# Designing a minibinder against a Roadblock/LC7 domain

The target is a Roadblock/LC7 domain-containing protein from Nonomuraea.

Target sequence: MDNLKQGALGIDLMISELVDADPGITHAAVISTDGRPLATTLHLAPGRAELLASYACELLKLAWGAATGFNAGSAHQVMIEMGGGVLITQTINDHLGLAVLADPECDLGNVAWHITHVANEVRQTVTPDVQKALHATRFR

Starting binder: SDDEIEDIFKKVKKKVAEFIKRMTGNPDIRIPIDVEIDEGGHLYIYVTVYDPKDEKKKKKKKKKKED

The two are predicted to dock like this:
Amino acid sequence: MDNLKQGALGIDLMISELVDADPGITHAAVISTDGRPLATTLHLAPGRAELLASYACELLKLAWGAATGFNAGSAHQVMIEMGGGVLITQTINDHLGLAVLADPECDLGNVAWHITHVANEVRQTVTPDVQKALHATRFR
Amino acid sequence: SDDEIEDIFKKVKKKVAEFIKRMTGNPDIRIPIDVEIDEGGHLYIYVTVYDPKDEKKKKKKKKKKED
Repeated sequence: MDNLKQGALGIDLMISELVDADPGITHAAVISTDGRPLATTLHLAPGRAELLASYACELLKLAWGAATGFNAGSAHQVMIEMGGGVLITQTINDHLGLAVLADPECDLGNVAWHITHVANEVRQTVTPDVQKALHATRFR
Repeated sequence: SDDEIEDIFKKVKKKVAEFIKRMTGNPDIRIPIDVEIDEGGHLYIYVTVYDPKDEKKKKKKKKKKED
């Protein structure tokens, strides 16, 4: 396994640890700003991951537009509270986002803390080469 | 601008409704939007989906904040 694949596996481990660390968090994914899931936690079916990534990306794009209208420095997060759970989509950098699914009765403060921590770790881990590895579908 | 923000929120509501329909079915829902900007200039968007079947459980969330 080369160094680029090791960096990509590190991101998979970081989002898996997010789910393990917070009992309210059920699934997580790192997504691209072009609407594709780049890394997902276990038990998130590929079709569901694609759907989640597509909608999370669109929501983040709209949030960036809103940031301009509010004279905010950046779009950081979109949180959607539903009866069946919570969707949190958070910016990692210009190319990546983090999408998190949580239980409806989760502790939102704890969830937010863990999301911020992991998003920062992923941002520090992603180099241009690691980002390319995340986008590449190589199964050798 | 303020007109651009209103248009963006309309699009956010539309996308949230599509997401709910695709992931959970097609409930009749209300989707209020709130925003917050922190001291670092980071924008947060809070979207709440009101499903008639789940209204009782959403009120428990407010009660929990009283602690």

All structures and binding outcomes here are predictions from computer models of the complex, not measurements.

## The binder's second strand

Round 1 makes two binder mutations, H42T and I45Q, which are predicted to weaken binding. In the starting design, His42 rests against the target's His76, while Ile45 meets the target's Ala63 and Val78 and forms backbone hydrogen bonds with its Gln77 and Met79. The variant cannot be placed reliably. Polar glutamine plausibly suits that greasy spot poorly, though either mutation could be responsible. Both are dropped.

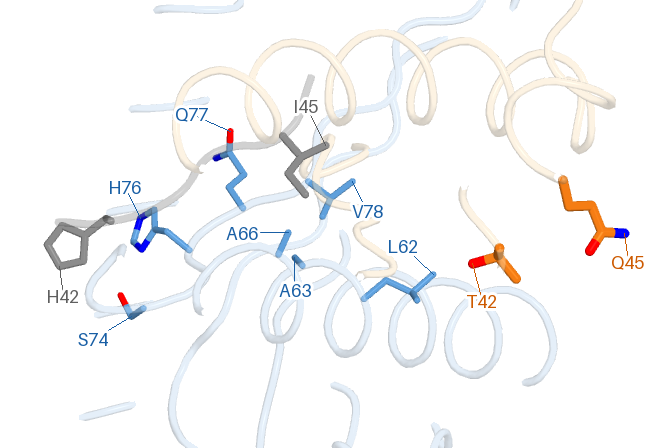
I45Q and H42T, laid onto the earlier pose near target Ala63, His76 and Val78, with old side chains gray, new ones orange and target residues blue. The close-ups each come from a single predicted structure, whose polar contacts are dashed; the text goes by what most predictions agree on, which may be fewer bonds.

If Y44N and K58A are applied in round 2, predicted binding stays about flat. The binder's Tyr44 lies against the target's His76 and Gln77, and its Lys58 has no steady partner. The variant's modeled position is uncertain, so contacts cannot explain the result. The starting binder remains the working design.

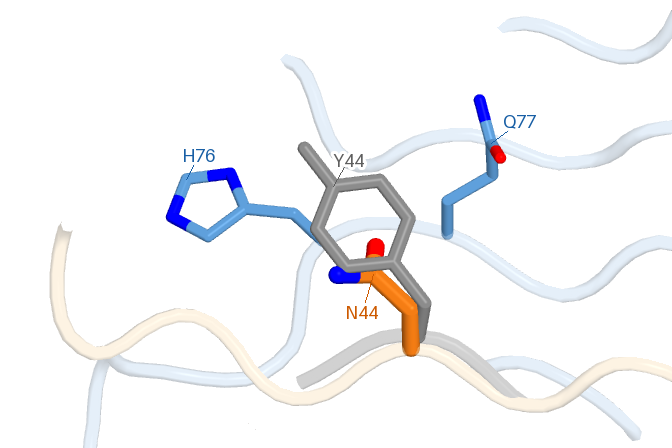
Y44N beside target His76 and Gln77.

## The first helix and its neighboring strand

In round 3, F9Y with F19I is predicted to be favorable for binding. The binder's Phe9 sat against the target's Phe70, which Tyr9 only grazes. Phe19 reached the target's Leu52, Tyr55, Met82 and Leu87, whereas the smaller Ile19 meets Glu58 and Leu59.

The pose shifts too: binder Ile8 moves from target Leu62 and Gly65 to Gly69 and Phe70, and binder Val12 gains target Ala66. Less bulk at position 19 may let the helix settle differently, but the two effects are not separated. Both mutations enter the working design.

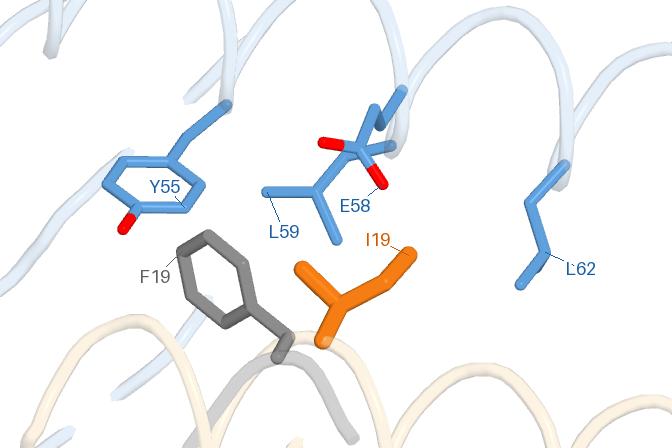
F19I near target Tyr55, Glu58, Leu59 and Leu62, with the old binder laid onto the new pose.

Round 4 brings M23F and Y46L, which sharply weaken predicted binding. In the shifted pose, binder Met23 nestles among the target's Tyr55, Met82 and Leu87, and binder Tyr46 covers its Met79. No dependable pose emerges for the variant. A rigid ring may fit less well than flexible methionine, or leucine may be a poor substitute for tyrosine's broad face. Neither is kept.

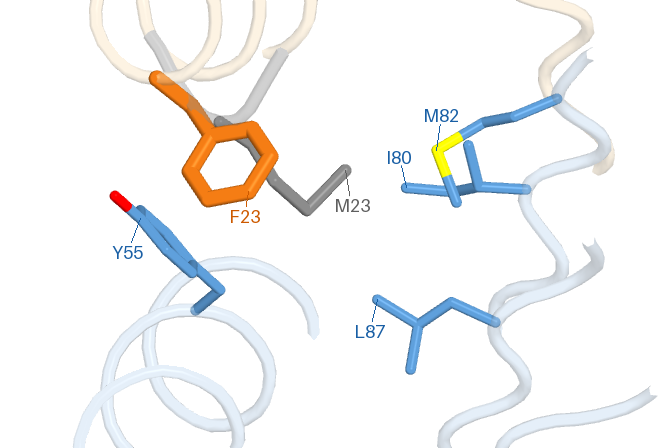
M23F among target Tyr55, Ile80, Met82 and Leu87.

With L43E and I45Y in round 5, binding is expected to drop steeply. The binder's Leu43 occupies a hydrophobic pocket lined by the target's Ala66, Ala67, Phe70 and Ala72, with Ile45 close by against Ala63 and Val78. The model cannot settle on a placement for the variant. Burying a charge is costly, and tyrosine may crowd the neighboring site, so both are suspects. The working design stands.

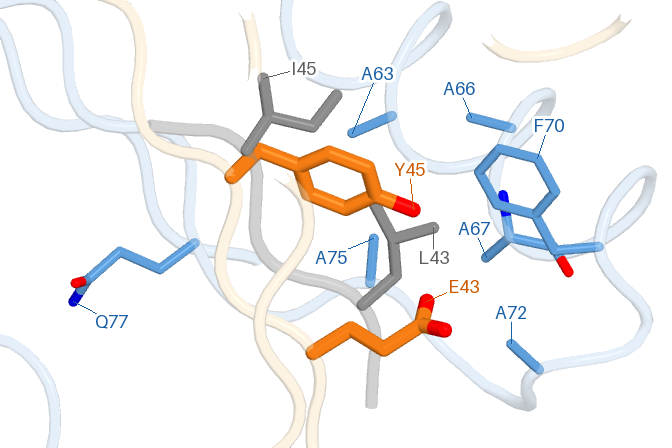
L43E and I45Y near target Ala63, Ala66, Ala67, Phe70 and Ala72.

Round 6, K15H with L43Y, is strongly unfavorable for predicted binding. Binder Lys15 had leaned on target Leu62, probably through its long hydrocarbon stem, which histidine lacks. Tyrosine brings extra bulk and a hydroxyl to the pocket that held Leu43. These are possible explanations only, since the variant has no trustworthy pose, and it is set aside.

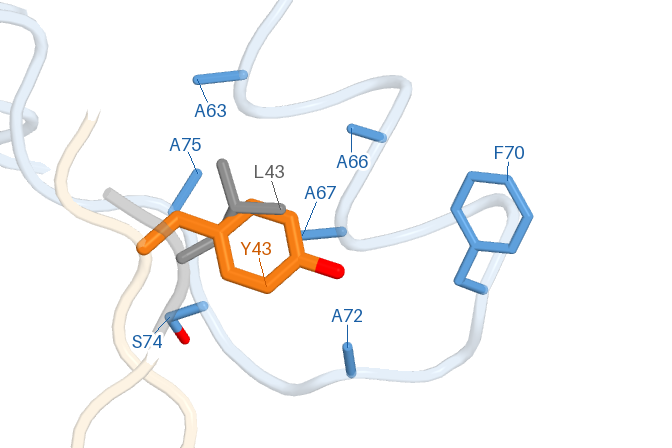
L43Y near target Ala66, Ala67, Phe70 and Ala72.

Y9V and I20M, in round 7, weaken binding in the model. The binder's Tyr9 only brushed the target's Phe70, while its Ile20 rested against Ile80. Both replacements are hydrophobic, so shape may be the issue, but the variant's placement is too uncertain to tell. Tyr9 and Ile20 stay.

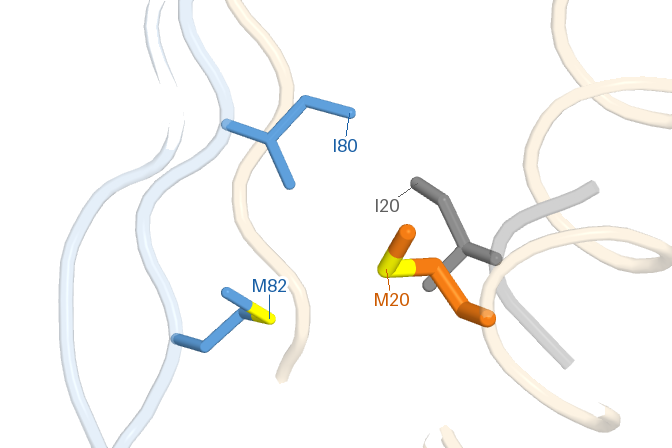
I20M beside target Ile80 and Met82.

If I8V and H42R are applied in round 8, predicted binding rises substantially. Binder Val8 keeps the contacts with target Gly69 and Phe70, and Arg42 lies against target His76 just as histidine did. Elsewhere, binder Asp54 gains a hydrogen bond to the backbone of target Gly83, and binder Ile37 loses touch with Phe70. These small changes do not readily explain so large a gain. Both mutations are carried forward.

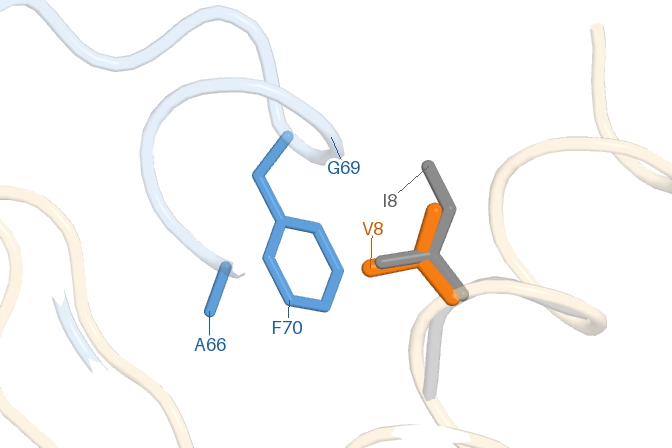
I8V beside target Ala66, Gly69 and Phe70.

## The hydrophobic face of the target's helix

In round 9, Y9K with I45L is predicted to be very unfavorable. Binder Lys9 still touches target Phe70, and Leu45 keeps isoleucine's contacts with target Ala63 and Val78, along with the backbone pairing. The binder's Asp54 loses its hydrogen bond, but otherwise the contacts reveal little. A charge beside the Phe70 ring may be unwelcome. The pair is discarded.

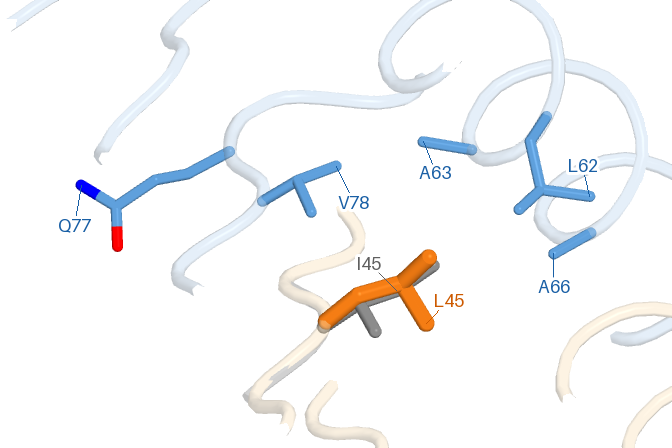
I45L near target Leu62, Ala63, Ala66 and Val78.

Round 10 combines I19F and Y46L, greatly weakening modeled binding. The restored Phe19 trades the target's Glu58 and Leu59 for Tyr55 and Leu87. Along the same helix, binder Val8 loses target Gly69 and Phe70, and binder Lys15 swaps target Leu62 for Glu58. Leu46 still reaches target Met79.

This fits the idea that a ring at position 19 seats the helix less well. However, Y46L also featured in the steep loss of round 4 and may contribute. The working design keeps Ile19 and Tyr46.

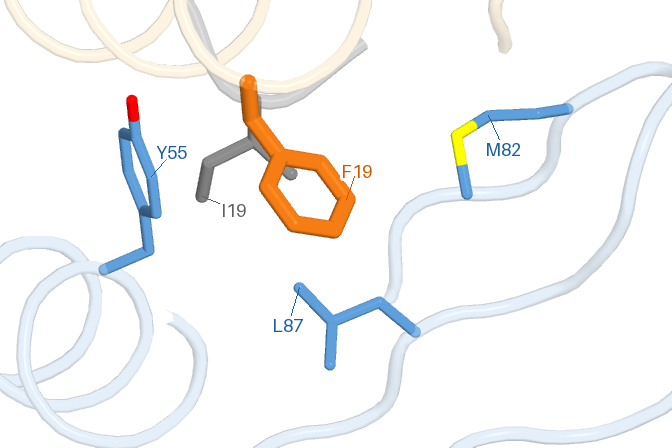
I19F near target Tyr55, Met82 and Leu87, with the old binder laid onto the new pose.

With V12A and L43V in round 11, computed binding falls a long way. Both shorten hydrophobic binder side chains: Val12 had touched the target's Ala66, and Leu43 had filled the pocket beside it. The variant finds no convincing pose and is dropped. Valine may be too short for that pocket, suggesting that size matters as well as greasiness, although V12A could share the blame.

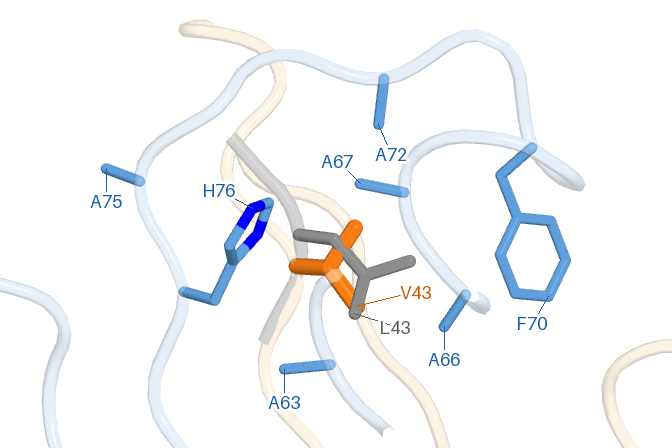
L43V near target Ala66, Ala67, Phe70 and Ala72.

## Around the target's Phe70 and the adjoining loop

V12T with G41D, in round 12, is favorable for predicted binding. Glycine at binder position 41 offered only backbone hydrogen bonds to the target's Gly73 and Ser74. Asp41 keeps these, touches Ala72 and Gly73, and adds a hydrogen bond to the Gly73 backbone. Loops often leave backbone groups available to a short polar side chain, making this a plausible source of the gain.

Binder Thr12 makes only glancing contact with target Leu62, Ala66 and Phe70. The binder's Tyr9 loosens from Phe70, and its Asp54 hydrogen bond disappears, so that bond seems dispensable. Both mutations join the working design, with the credit unresolved.

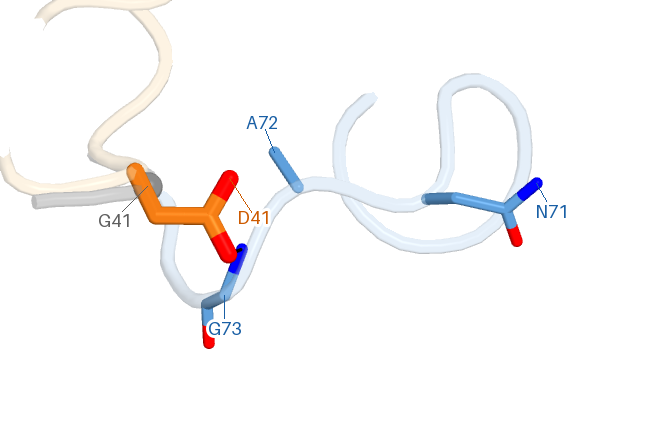
G41D beside target Asn71, Ala72 and Gly73.

Round 13 introduces V8W and Y44L, which are predicted to weaken binding severely. Binder Val8 sits close against target Gly69 and Phe70, where tryptophan's double ring may not fit. Leucine replaces the tyrosine lying over the target's His76 and Gln77. With no reliable model of the bound variant, crowding remains an inference. Neither mutation is retained.

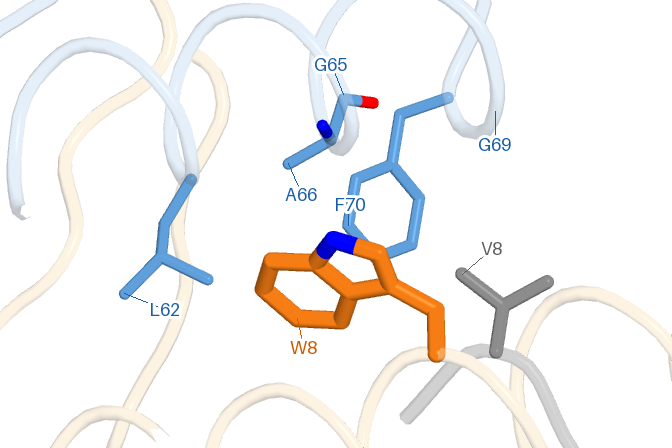
V8W near target Leu62, Ala66, Gly69 and Phe70.

## The binder's two strands

If I33L and D34R are applied in round 14, binding is expected to stay about level. Both positions are on the binder's first strand, and neither has steady contact with the target before or after. That probably explains why even a charge reversal matters so little. The working design is unchanged.

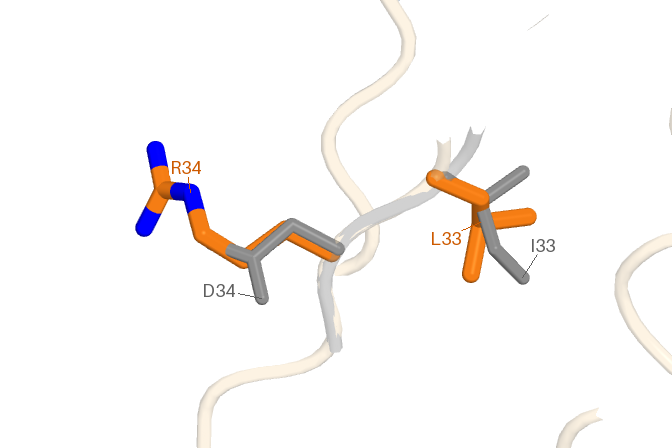
I33L and D34R, with no target residue close enough to draw.

In round 15, Y44N with I45L is roughly neutral for predicted binding. Binder Asn44 replaces tyrosine's packing with hydrogen bonds to target His76 and the Gln77 backbone, and binder Arg42 also bonds to His76. Leu45 preserves isoleucine's contacts. Meanwhile, binder Leu43 gains target Ala63 but loses Ala72 and its backbone bond to Gln77, so gains and losses may cancel.

The pair is not adopted, but it suggests that leucine is tolerable at position 45, pointing to Y9K as the likelier problem in round 9.

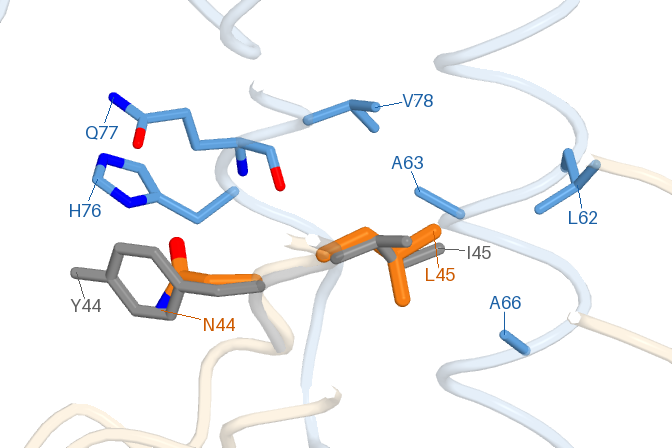
I45L and Y44N near target Ala63, His76, Gln77 and Val78.

## The helix and the strand edge

Y9K and K14R, in round 16, markedly weaken predicted binding. Binder Lys9 loses tyrosine's faint contact with target Phe70, and position 14 has no steady target contact with either residue. The pose shifts: the binder's Val8, Val16 and Ile20 lose the target's Gly69, Leu62 and Ile80 respectively, while new contacts form elsewhere on the helix.

Y9K has now accompanied large losses with different partners. Tyrosine may help support the binder's fold or position its helix, despite touching the target so lightly. It stays, as does Lys14.

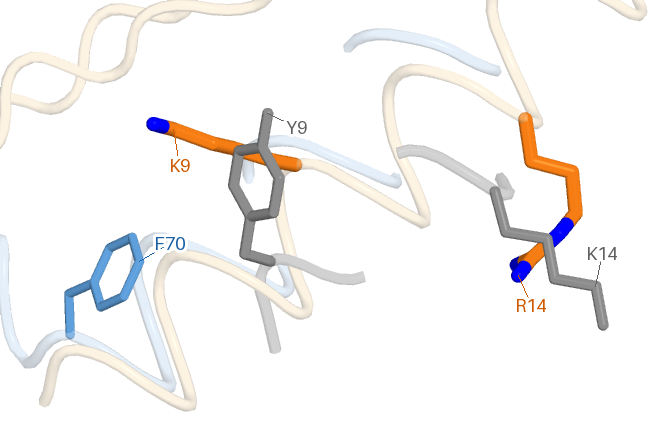
Y9K and K14R, with target Phe70.

With I29V and Y44N in round 17, modeled binding holds about steady. Position 29, in a binder loop, has no lasting target contact either way. Asn44 again hydrogen-bonds to target His76 and the Gln77 backbone, with the same rearrangements around it as in round 15. Those changes therefore probably come from Y44N, and extra hydrogen bonds need not mean a net gain. Neither mutation is taken up.

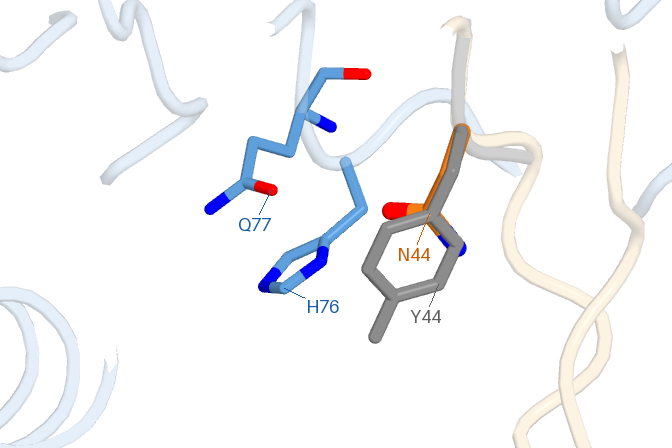
Y44N next to target His76 and Gln77.

Round 18, R42N with L43H, is predicted to be highly unfavorable. It removes the binder's arginine from beside target His76 and puts a polar ring where leucine met target Ala66, Ala67, Phe70 and Ala72. The variant has no well-defined pose and is dropped. Histidine probably suits this pocket poorly, though losing Arg42 may also matter.

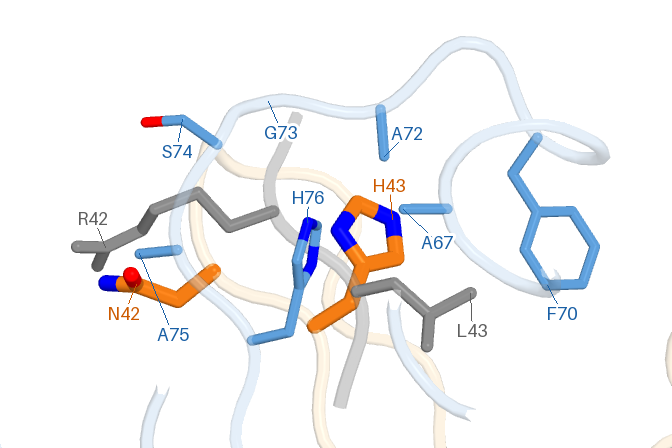
L43H and R42N near target Ala67, Phe70, Ala72 and His76.

## What this target wants from a binder

The best design is the one from round 12. It carries I8V, F9Y, V12T, F19I, G41D and H42R, has a confidently modeled interface, and is predicted to bind far better than the start.

Final binder: SDDEIEDVYKKTKKKVAEIIKRMTGNPDIRIPIDVEIDEGDRLYIYVTVYDPKDEKKKKKKKKKKED

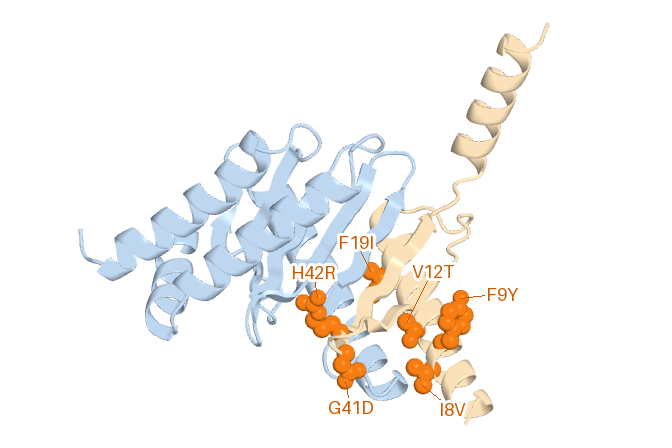
The final complex, with the target pale blue, the binder pale orange and side chains that differ from the start as orange spheres.

The predictions favor a binder strand, spanning positions 41 to 49, that pairs backbone to backbone with the target from Gly73 to Glu81. Leu43 looks central: charged, aromatic, polar and shorter replacements all accompany large losses, though always alongside another mutation. Position 45 suits isoleucine or leucine against target Ala63 and Val78, and tyrosine is the safer choice at 46, over target Met79. The favored design has Asp41 at the target's loop and Arg42 beside its His76, while position 44 accepts tyrosine or asparagine.

On the binder's helix, the models favor modest hydrophobic side chains: Val8 against target Gly69 and Phe70, Ile19 at Glu58 and Leu59, Ile20 at Ile80, and Met23 among Tyr55, Met82 and Leu87. Binder Tyr9 appears worth keeping, and binder Arg22 forms a salt bridge with target Glu58.

With the caveat that every mutation was tested in a pair, the predictions argue against large rings at binder positions 8, 19 and 23, lysine at 9, glutamine or tyrosine at 45, and giving up leucine at 43.